# Refining a helical minibinder against a methyl-accepting transducer domain

The starting design is a 68-residue, three-helix minibinder that lies against the helices of its target, a methyl-accepting transducer domain-containing protein from Candidatus Lokiarchaeota archaeon.

Starting design: SKARKILDELSDAVAENKRLVKKQFKKNPDDKNLADIIKNLEDIQDILKMLKKGKGGESPIDVLAALS

Target: MQIITNISDQTNLLALNASIEAGRAGEQGRGFAVVADEVRKLAEESKSAVRETNDKIRNVISKINSSFSSMEGISAPAEQQTASMEEVTATAHKLGTLAEGLKNSLKSDR

Folding the sequences together gives this model.
């Protein structure tokens, strides 16, 4: 995530500089300026998409944790229902493990 | 991609957990905790669908994994 953000920032700066130089070239730089501005726009959109994806994953983890809290509030009913709730809890732990794994698989420091 | 494999596994696990919780909810439909868990799992499924497909059909997870 951090490496991708840094690359997006560098791409945005390069595109901005290209747009400025294309503007200084006047009519001869007009087509280049359009391409440079489009590259800058794509760099900003990439940075925004990374941030949104990270926020979505954080929201998933938060909702899994909230589900664990709700599971603690369920009464311990008859023996039959207790066994079913153990299965619910076990699969919920798998959710937590997978969500953290997804978050870690997108870290840029590897 | 490793991230896509984990995303698929998470989607499957969420669907199974939701199925199990719904079975308990049918036995006790007034339990607010079970209802809250179902809502959380449905919200998670919606988020995972967005991560798998994204706008325009390109998977945001696959794109980000390739950039990582």
């Amino acid at each position: 995530m951090q490496i991708i953000t840094n690359i997006s920032d560098q791409t945005n700066l390069l595109a901005l500089n290209a747009s400025i130089e294309a503007g200084r070239a006047g009519e001869q730089g007009r087509g280049f300026a359009v391409v440079a501005d489009e590259v800058r726009k794509l760099a900003e959109e990439s940075k925004s998409a990374v941030r949104e994806t990270n926020d979505k994953i954080r929201n998933v983890i938060s909702k899994i944790n909230s589900s664990f809290s709700s599971m603690e509030g369920i009464s311990a009913p008859a023996e039959q229902q207790t066994a079913s709730m153990e299965e619910v809890t076990a699969t919920a732990h798998k959710l937590g493990t997978l969500a953290e794994g997804l978050k870690n698989s997108l870290k840029s420091d590897r | 991609s490793k991230a896509r494999k984990i995303l698929d596994e998470l989607s499957d696990a969420v669907a199974e957990n939701k199925r199990l919780v719904k079975k308990q909810f049918k036995k006790n439909p007034d339990d607010k905790n079970l209802a809250d868990i179902i809502k959380n799992l449905e919200d998670i499924q919606d988020i995972l669908k967005m991560l798998k497909k994204g706008k325009g059909g390109e998977s945001p997870i696959d794109v980000l994994a390739a950039l990582s």

All structures and binding outcomes here are predictions, with no laboratory measurement behind them.

The binder's first helix follows the target from Q81 to L106, setting its own L10 against target L95, L98 and A99. The second helix runs along target K56 to I74, with a salt bridge from binder D43 to target K63. The third touches target I4, V50 and T53. Each round makes replacements in the working design, the best binder so far, and is judged against it.

## Round 1: I6Q, D36E and L64A

Problem: What follows from one replacement in each helix?

Solution: The variant comes out ahead in the prediction. Q6 loses isoleucine's contact with target L98 but hydrogen-bonds to target S105 and the G101 backbone. The longer E36 forms a hydrogen bond with target S70, while A64 retains contact with target V50 and T53. The new bonds may explain the gain, though no replacement is isolated. All three enter the working design.

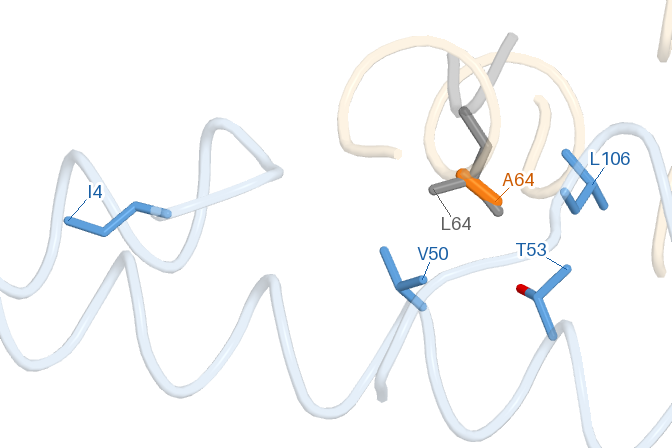
L64A near target V50 and T53, with the old side chain gray, the new one orange and target residues blue. In every panel, a dashed line is a polar contact in that particular model; the text counts only contacts that most of the models share.

## Round 2: L7A, E9N and L51F

Problem: How does the binder respond to exchanging two leucines and a glutamate?

Solution: Predicted affinity is far lower. Binder L7 originally rests on target L102, E9 on target L98, and L51 on target T53 and K56. The variant cannot be placed reliably, so lost nonpolar packing is only a possible cause.

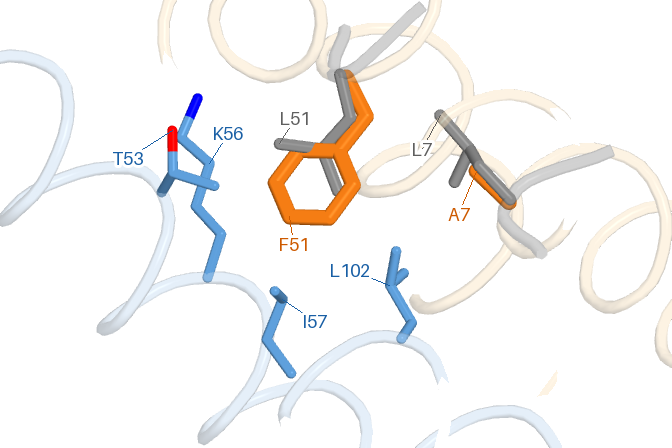
L51F and L7A with target T53, K56, I57 and L102.

## Round 3: K27L, D43N and I61A

Problem: What happens when two charges go and an isoleucine shrinks?

Solution: The combination underperforms badly in silico, leaving no dependable binding arrangement. Neutral asparagine cannot reproduce the salt bridge from D43 to target K63, and alanine offers less surface than I61 to target L102 and L106. Either could matter, whereas K27 only grazes target S84 beforehand.

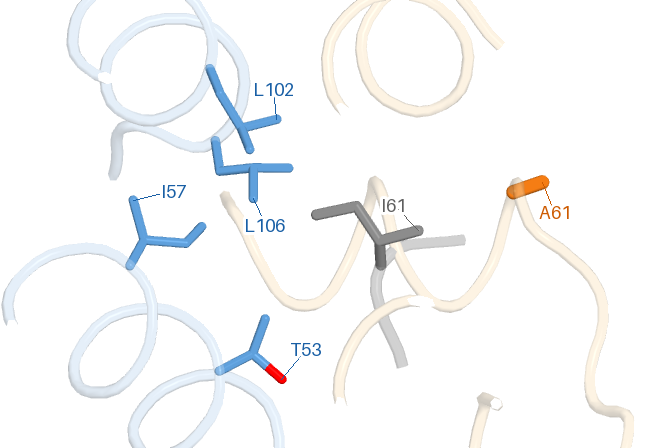
I61A, laid onto the earlier pose, near target L102 and L106.

## Round 4: A13V, L34F and L51G

Problem: Do two larger side chains and a glycine suit this surface?

Solution: They are computed to be strongly unfavorable. In the working design, A13 skims target K94, L95 and L98, L34 meets target I74, and L51 meets target T53 and K56. The new contacts are uncertain. Glycine removes a side chain and tends to loosen helices, which may contribute.

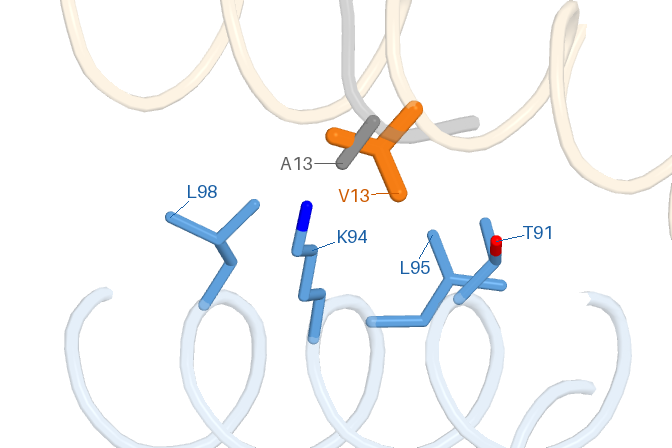
A13V beside target T91, K94, L95 and L98.

## Round 5: N17E and P60Q

Problem: What do a glutamate in the first helix and a glutamine in the third bring?

Solution: Together they are predicted to boost binding. E17 gives up asparagine's hydrogen bonds to target T91 and the V88 backbone, instead lying along target V88, T91, A92 and L95. Q60 hydrogen-bonds to target T53, which proline hardly reaches. These gains apparently outweigh the losses, including the bond from binder Q24 to target S84. Both replacements are kept.

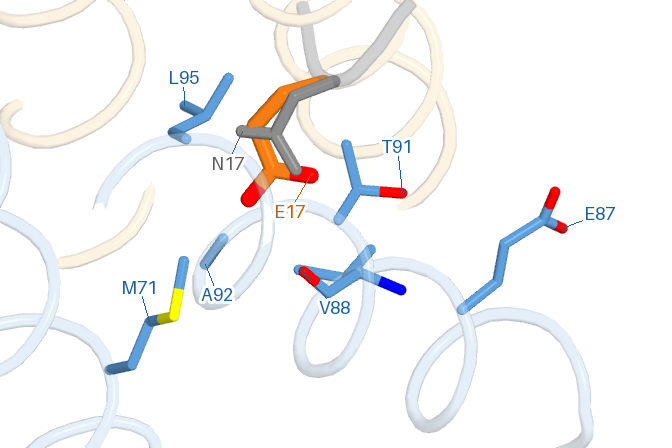
N17E among target V88, T91, A92 and L95.

## Round 6: L10F and K23M

Problem: How do an aromatic ring and a methionine fare in the first helix?

Solution: This pair comes out far behind in the prediction. F10 keeps leucine's contacts with target L95, L98 and A99 and adds target V60 and I64. Binder position 23 has no stable partner either way. The contacts do not explain the drop, although the ring might strain the fit.

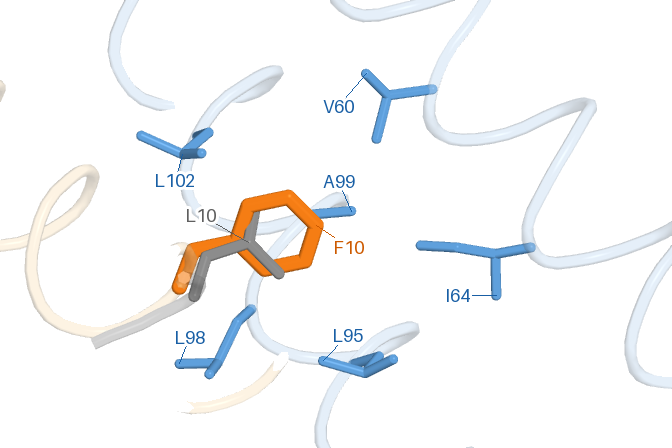
L10F with target V60, I64, L95, L98 and A99.

## Round 7: Q6V and I47V

Problem: What is the effect of valine at two interface positions?

Solution: Predicted affinity is essentially unchanged. V6 trades glutamine's hydrogen bond to target S105 for contact with target L98. V47 keeps target K56 and V60 but loses K63, while binder Q60 gains a bond to target K56. These changes may cancel, and the working design stays.

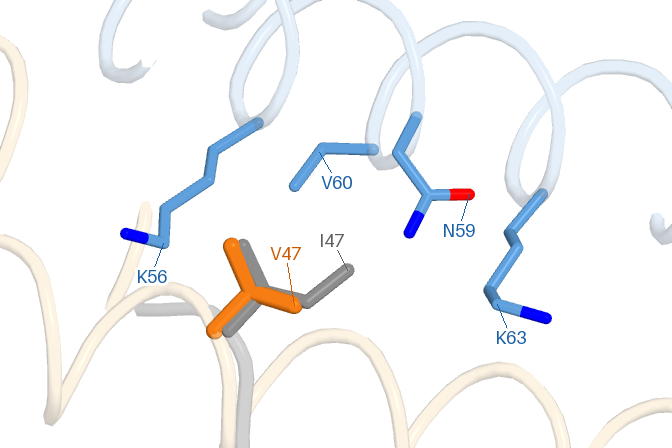
I47V near target K56, N59, V60 and K63.

## Round 8: Q24M and L34Q

Problem: What if one polar position turns nonpolar and another does the reverse?

Solution: The exchange is predicted to diminish binding sharply. M24 extends glutamine's contact with target M85 to S84 and V88, and its backbone bonds to target Q81. Q34, however, loses leucine's hold on target I74 and finds no lasting substitute. That loss is a plausible cause, though it is not tested alone.

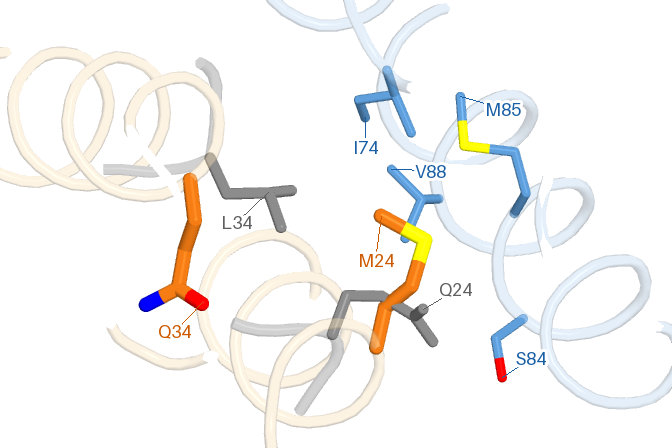
Q24M and L34Q with target I74, S84, M85 and V88.

## Round 9: A13L, L20E and L51Q

Problem: How does adding one leucine while making two others polar play out?

Solution: The variant falls far behind in the prediction and has no trustworthy placement. Binder L20 normally covers target E87, V88 and T91, so a glutamate there could be repelled by target E87. Crowding at binder position 13, or losing L51 from target T53 and K56, could also contribute.

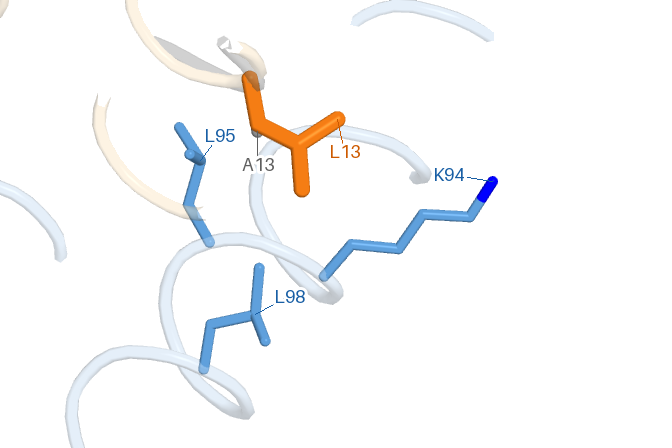
A13L beside target K94, L95 and L98.

## Round 10: L20E, K23Y and I44L

Problem: What does L20E do in different company?

Solution: Predicted affinity is again much lower, with the binding arrangement unresolved. Beforehand, K23 has no regular partner and I44 sits on target V60 and K63. The shared L20E supports the idea of repulsion from target E87 without proving it.

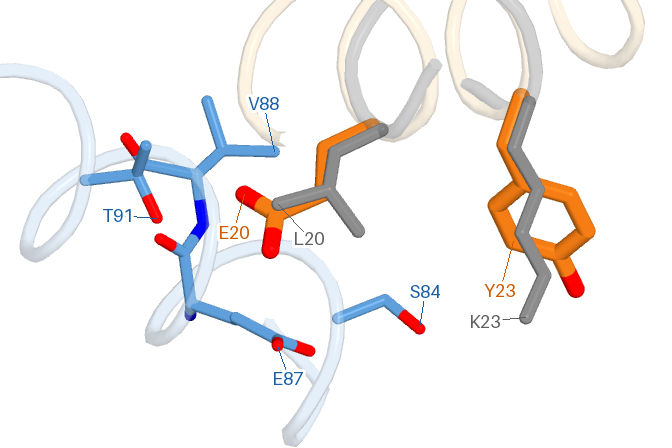
L20E and K23Y, laid onto the earlier pose, near target S84, E87, V88 and T91.

## Round 11: K27D

Problem: Does reversing a charge late in the first helix matter?

Solution: The two designs perform about equally in silico. K27 has no persistent contact in this pose, and D27 merely brushes target Q81, which may explain the indifference. The working design keeps lysine.

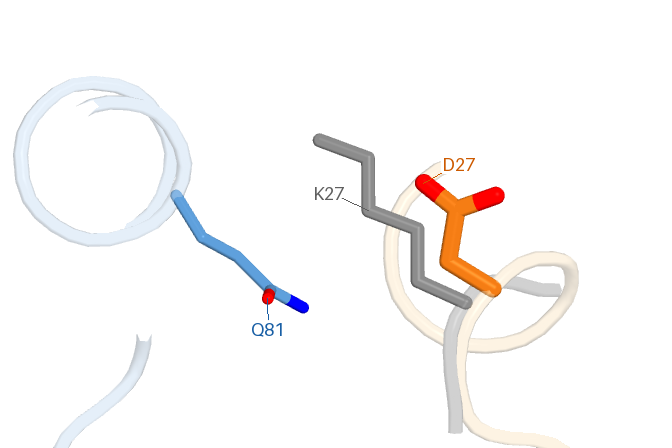
K27D near target Q81.

## Round 12: K2W and E17A

Problem: What comes of adding bulk near the binder's tip and trimming it mid-helix?

Solution: The pair is computed to be highly unfavorable. W2 settles against target G101 and S105, where lysine makes little contact, and binder Q6 loses its bond to target S105. A17 keeps target T91 but lets go of V88, A92 and L95. Either loss could be responsible.

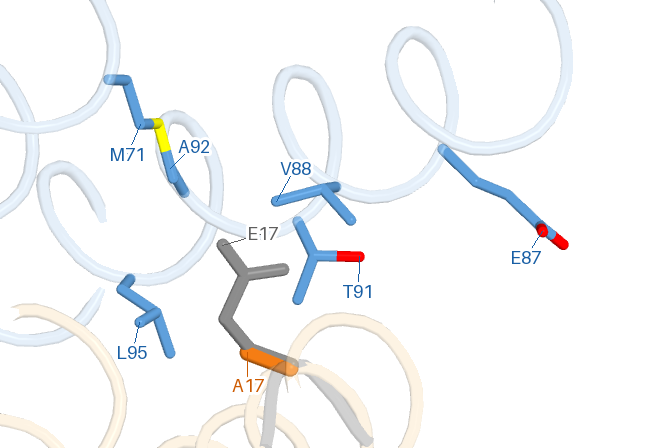
E17A among target V88, T91, A92 and L95.

## Round 13: A3S, V21S and S68L

Problem: How does the binder fare with two new serines and a terminal leucine?

Solution: It underperforms by a wide margin in silico. Binder positions 3 and 21 touch the target only lightly before and after. L68 loses serine's packing and hydrogen bond to the backbone of target L106. Leucine has no hydroxyl to make that bond, suggesting that a useful terminal anchor is gone.

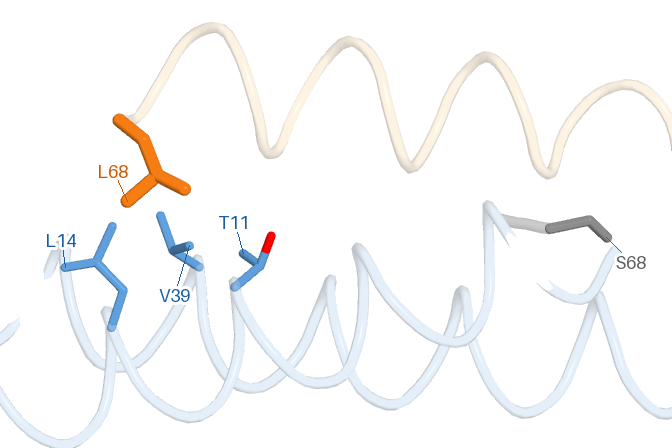
S68L, with the old binder laid onto the new pose, near target T11, L14 and V39.

## Round 14: N40D

Problem: What changes when an amide becomes an acid of similar size?

Solution: Predicted affinity is higher. Asparagine's hydrogen bonds to target S66 and S67 give way to a salt bridge from D40 to target K63 and contact with target V60. The binder shifts: its E36 also pairs with target K63, its D31 bonds to target S67, and its N33 leaves target S70 and G73. Gathering acids around the lysine probably drives the gain. N40D joins the working design.

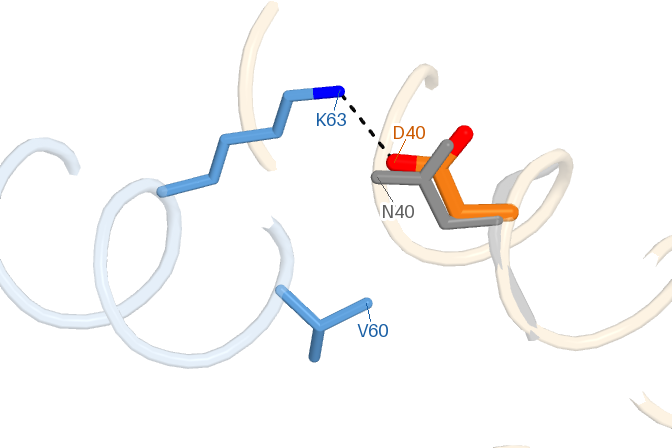
N40D, with the old binder laid onto the new pose, beside target V60 and K63.

## Round 15: E36K

Problem: What does a charge reversal in the second helix do?

Solution: It is predicted to diminish binding. K36 hydrogen-bonds to target S66 but forfeits glutamate's salt bridge to target K63. The pose moves, and binder D31 loses its bond to target S67. This single replacement suggests that negative charge near target K63 is valuable.

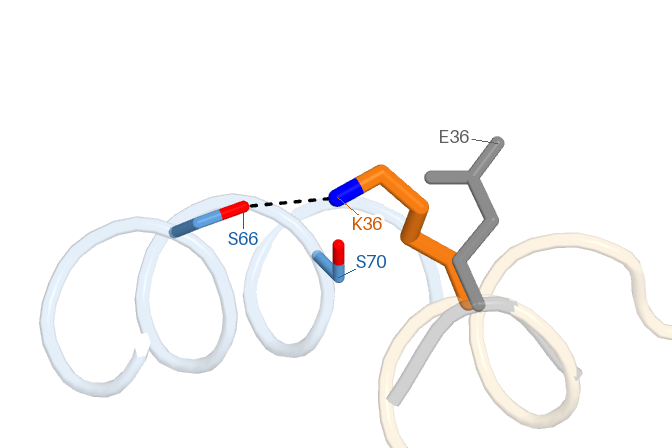
E36K, with the old binder laid onto the new pose, near target S66 and S70.

## Round 16: A13G and Q24H

Problem: Do glycine and histidine suit the first helix?

Solution: The variant comes out behind in the prediction. H24 swaps glutamine's hydrogen bond to target Q81 for one to target S84, while resting against both and target M85. G13 loses alanine's faint contact with target L98, and binder L20 leaves target V88. Glycine may weaken the helix, but the two effects cannot be separated.

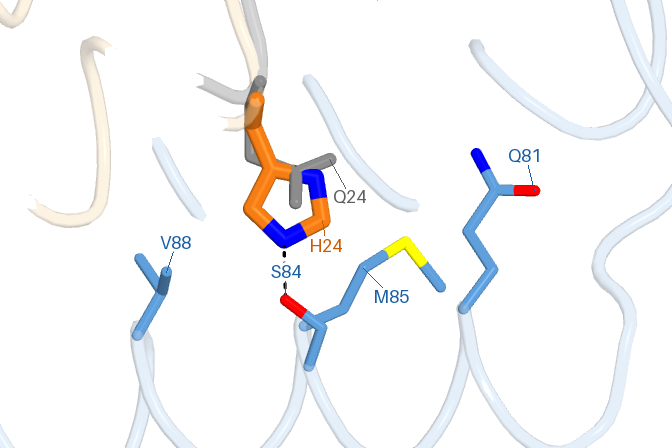
Q24H with target Q81, S84, M85 and V88.

## Round 17: A3V

Problem: What does a slightly larger side chain near the binder's start achieve?

Solution: Computed binding stays about level. Alanine only skims target L102, whereas V3 rests on target L106. Elsewhere, binder I44 gains target I57, but I61 loses target L102 and S68 loses target K107. The trade appears even, and alanine stays.

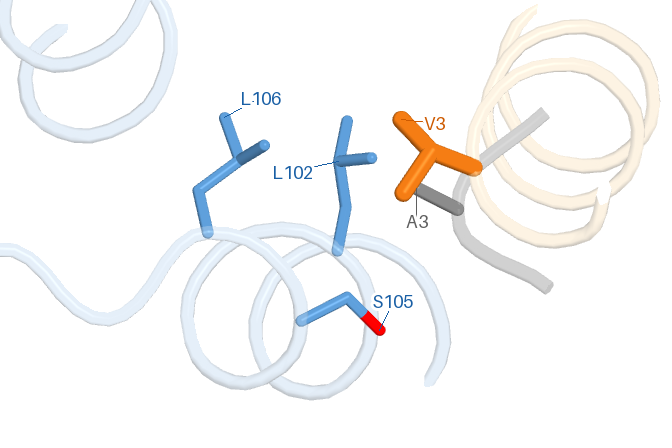
A3V near target L102, S105 and L106.

## The resulting design

The best design is the one from round 14, carrying I6Q, N17E, D36E, N40D, P60Q and L64A. It far outperforms the start in silico, and its interface is predicted with confidence.

Final design: SKARKQLDELSDAVAEEKRLVKKQFKKNPDDKNLAEIIKDLEDIQDILKMLKKGKGGESQIDVAAALS

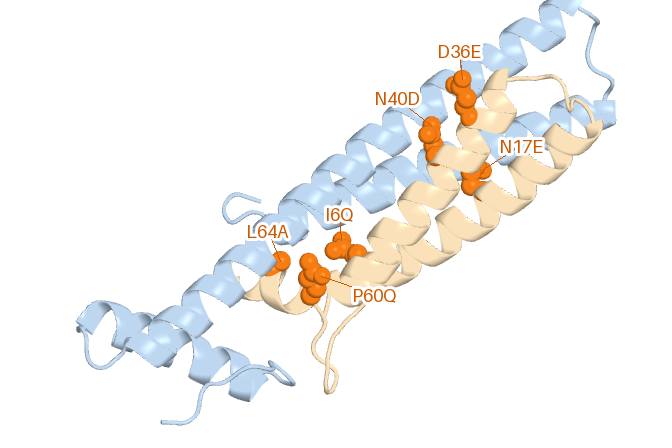
The final complex, with the target pale blue, the binder pale orange and side chains that differ from the start as orange spheres.

## What this target wants from a binder

Along the first helix, the predictions favor aliphatic side chains at binder positions 10, 14 and 20, facing the target stripe of V88, L95, L98 and A99. They also favor a side chain long enough to lie along that stripe at position 17, such as glutamate.

On the second helix, the clearest predicted preference is for acids at binder positions 36 and 40, both paired with target K63 and each supported by a single replacement. In the final pose, binder D43 pairs with target K56, while nonpolar I37, L41, I44, I47 and L51 cover the target from I64 back to S46.

Toward the binder's end, the favored arrangement has nonpolar I61 against target L102 and L106, polar Q60 bonded to target S46, and small S68 against target L106 and K107.

The predictions argue against lysine at binder position 36. Less certainly, because these replacements come in groups, they disfavor an acid at 20, an aromatic ring at 10, alanine at 17 or 61, glycine within the helices, and giving up L34, L51 or S68. Added contacts alone do not ensure higher predicted affinity.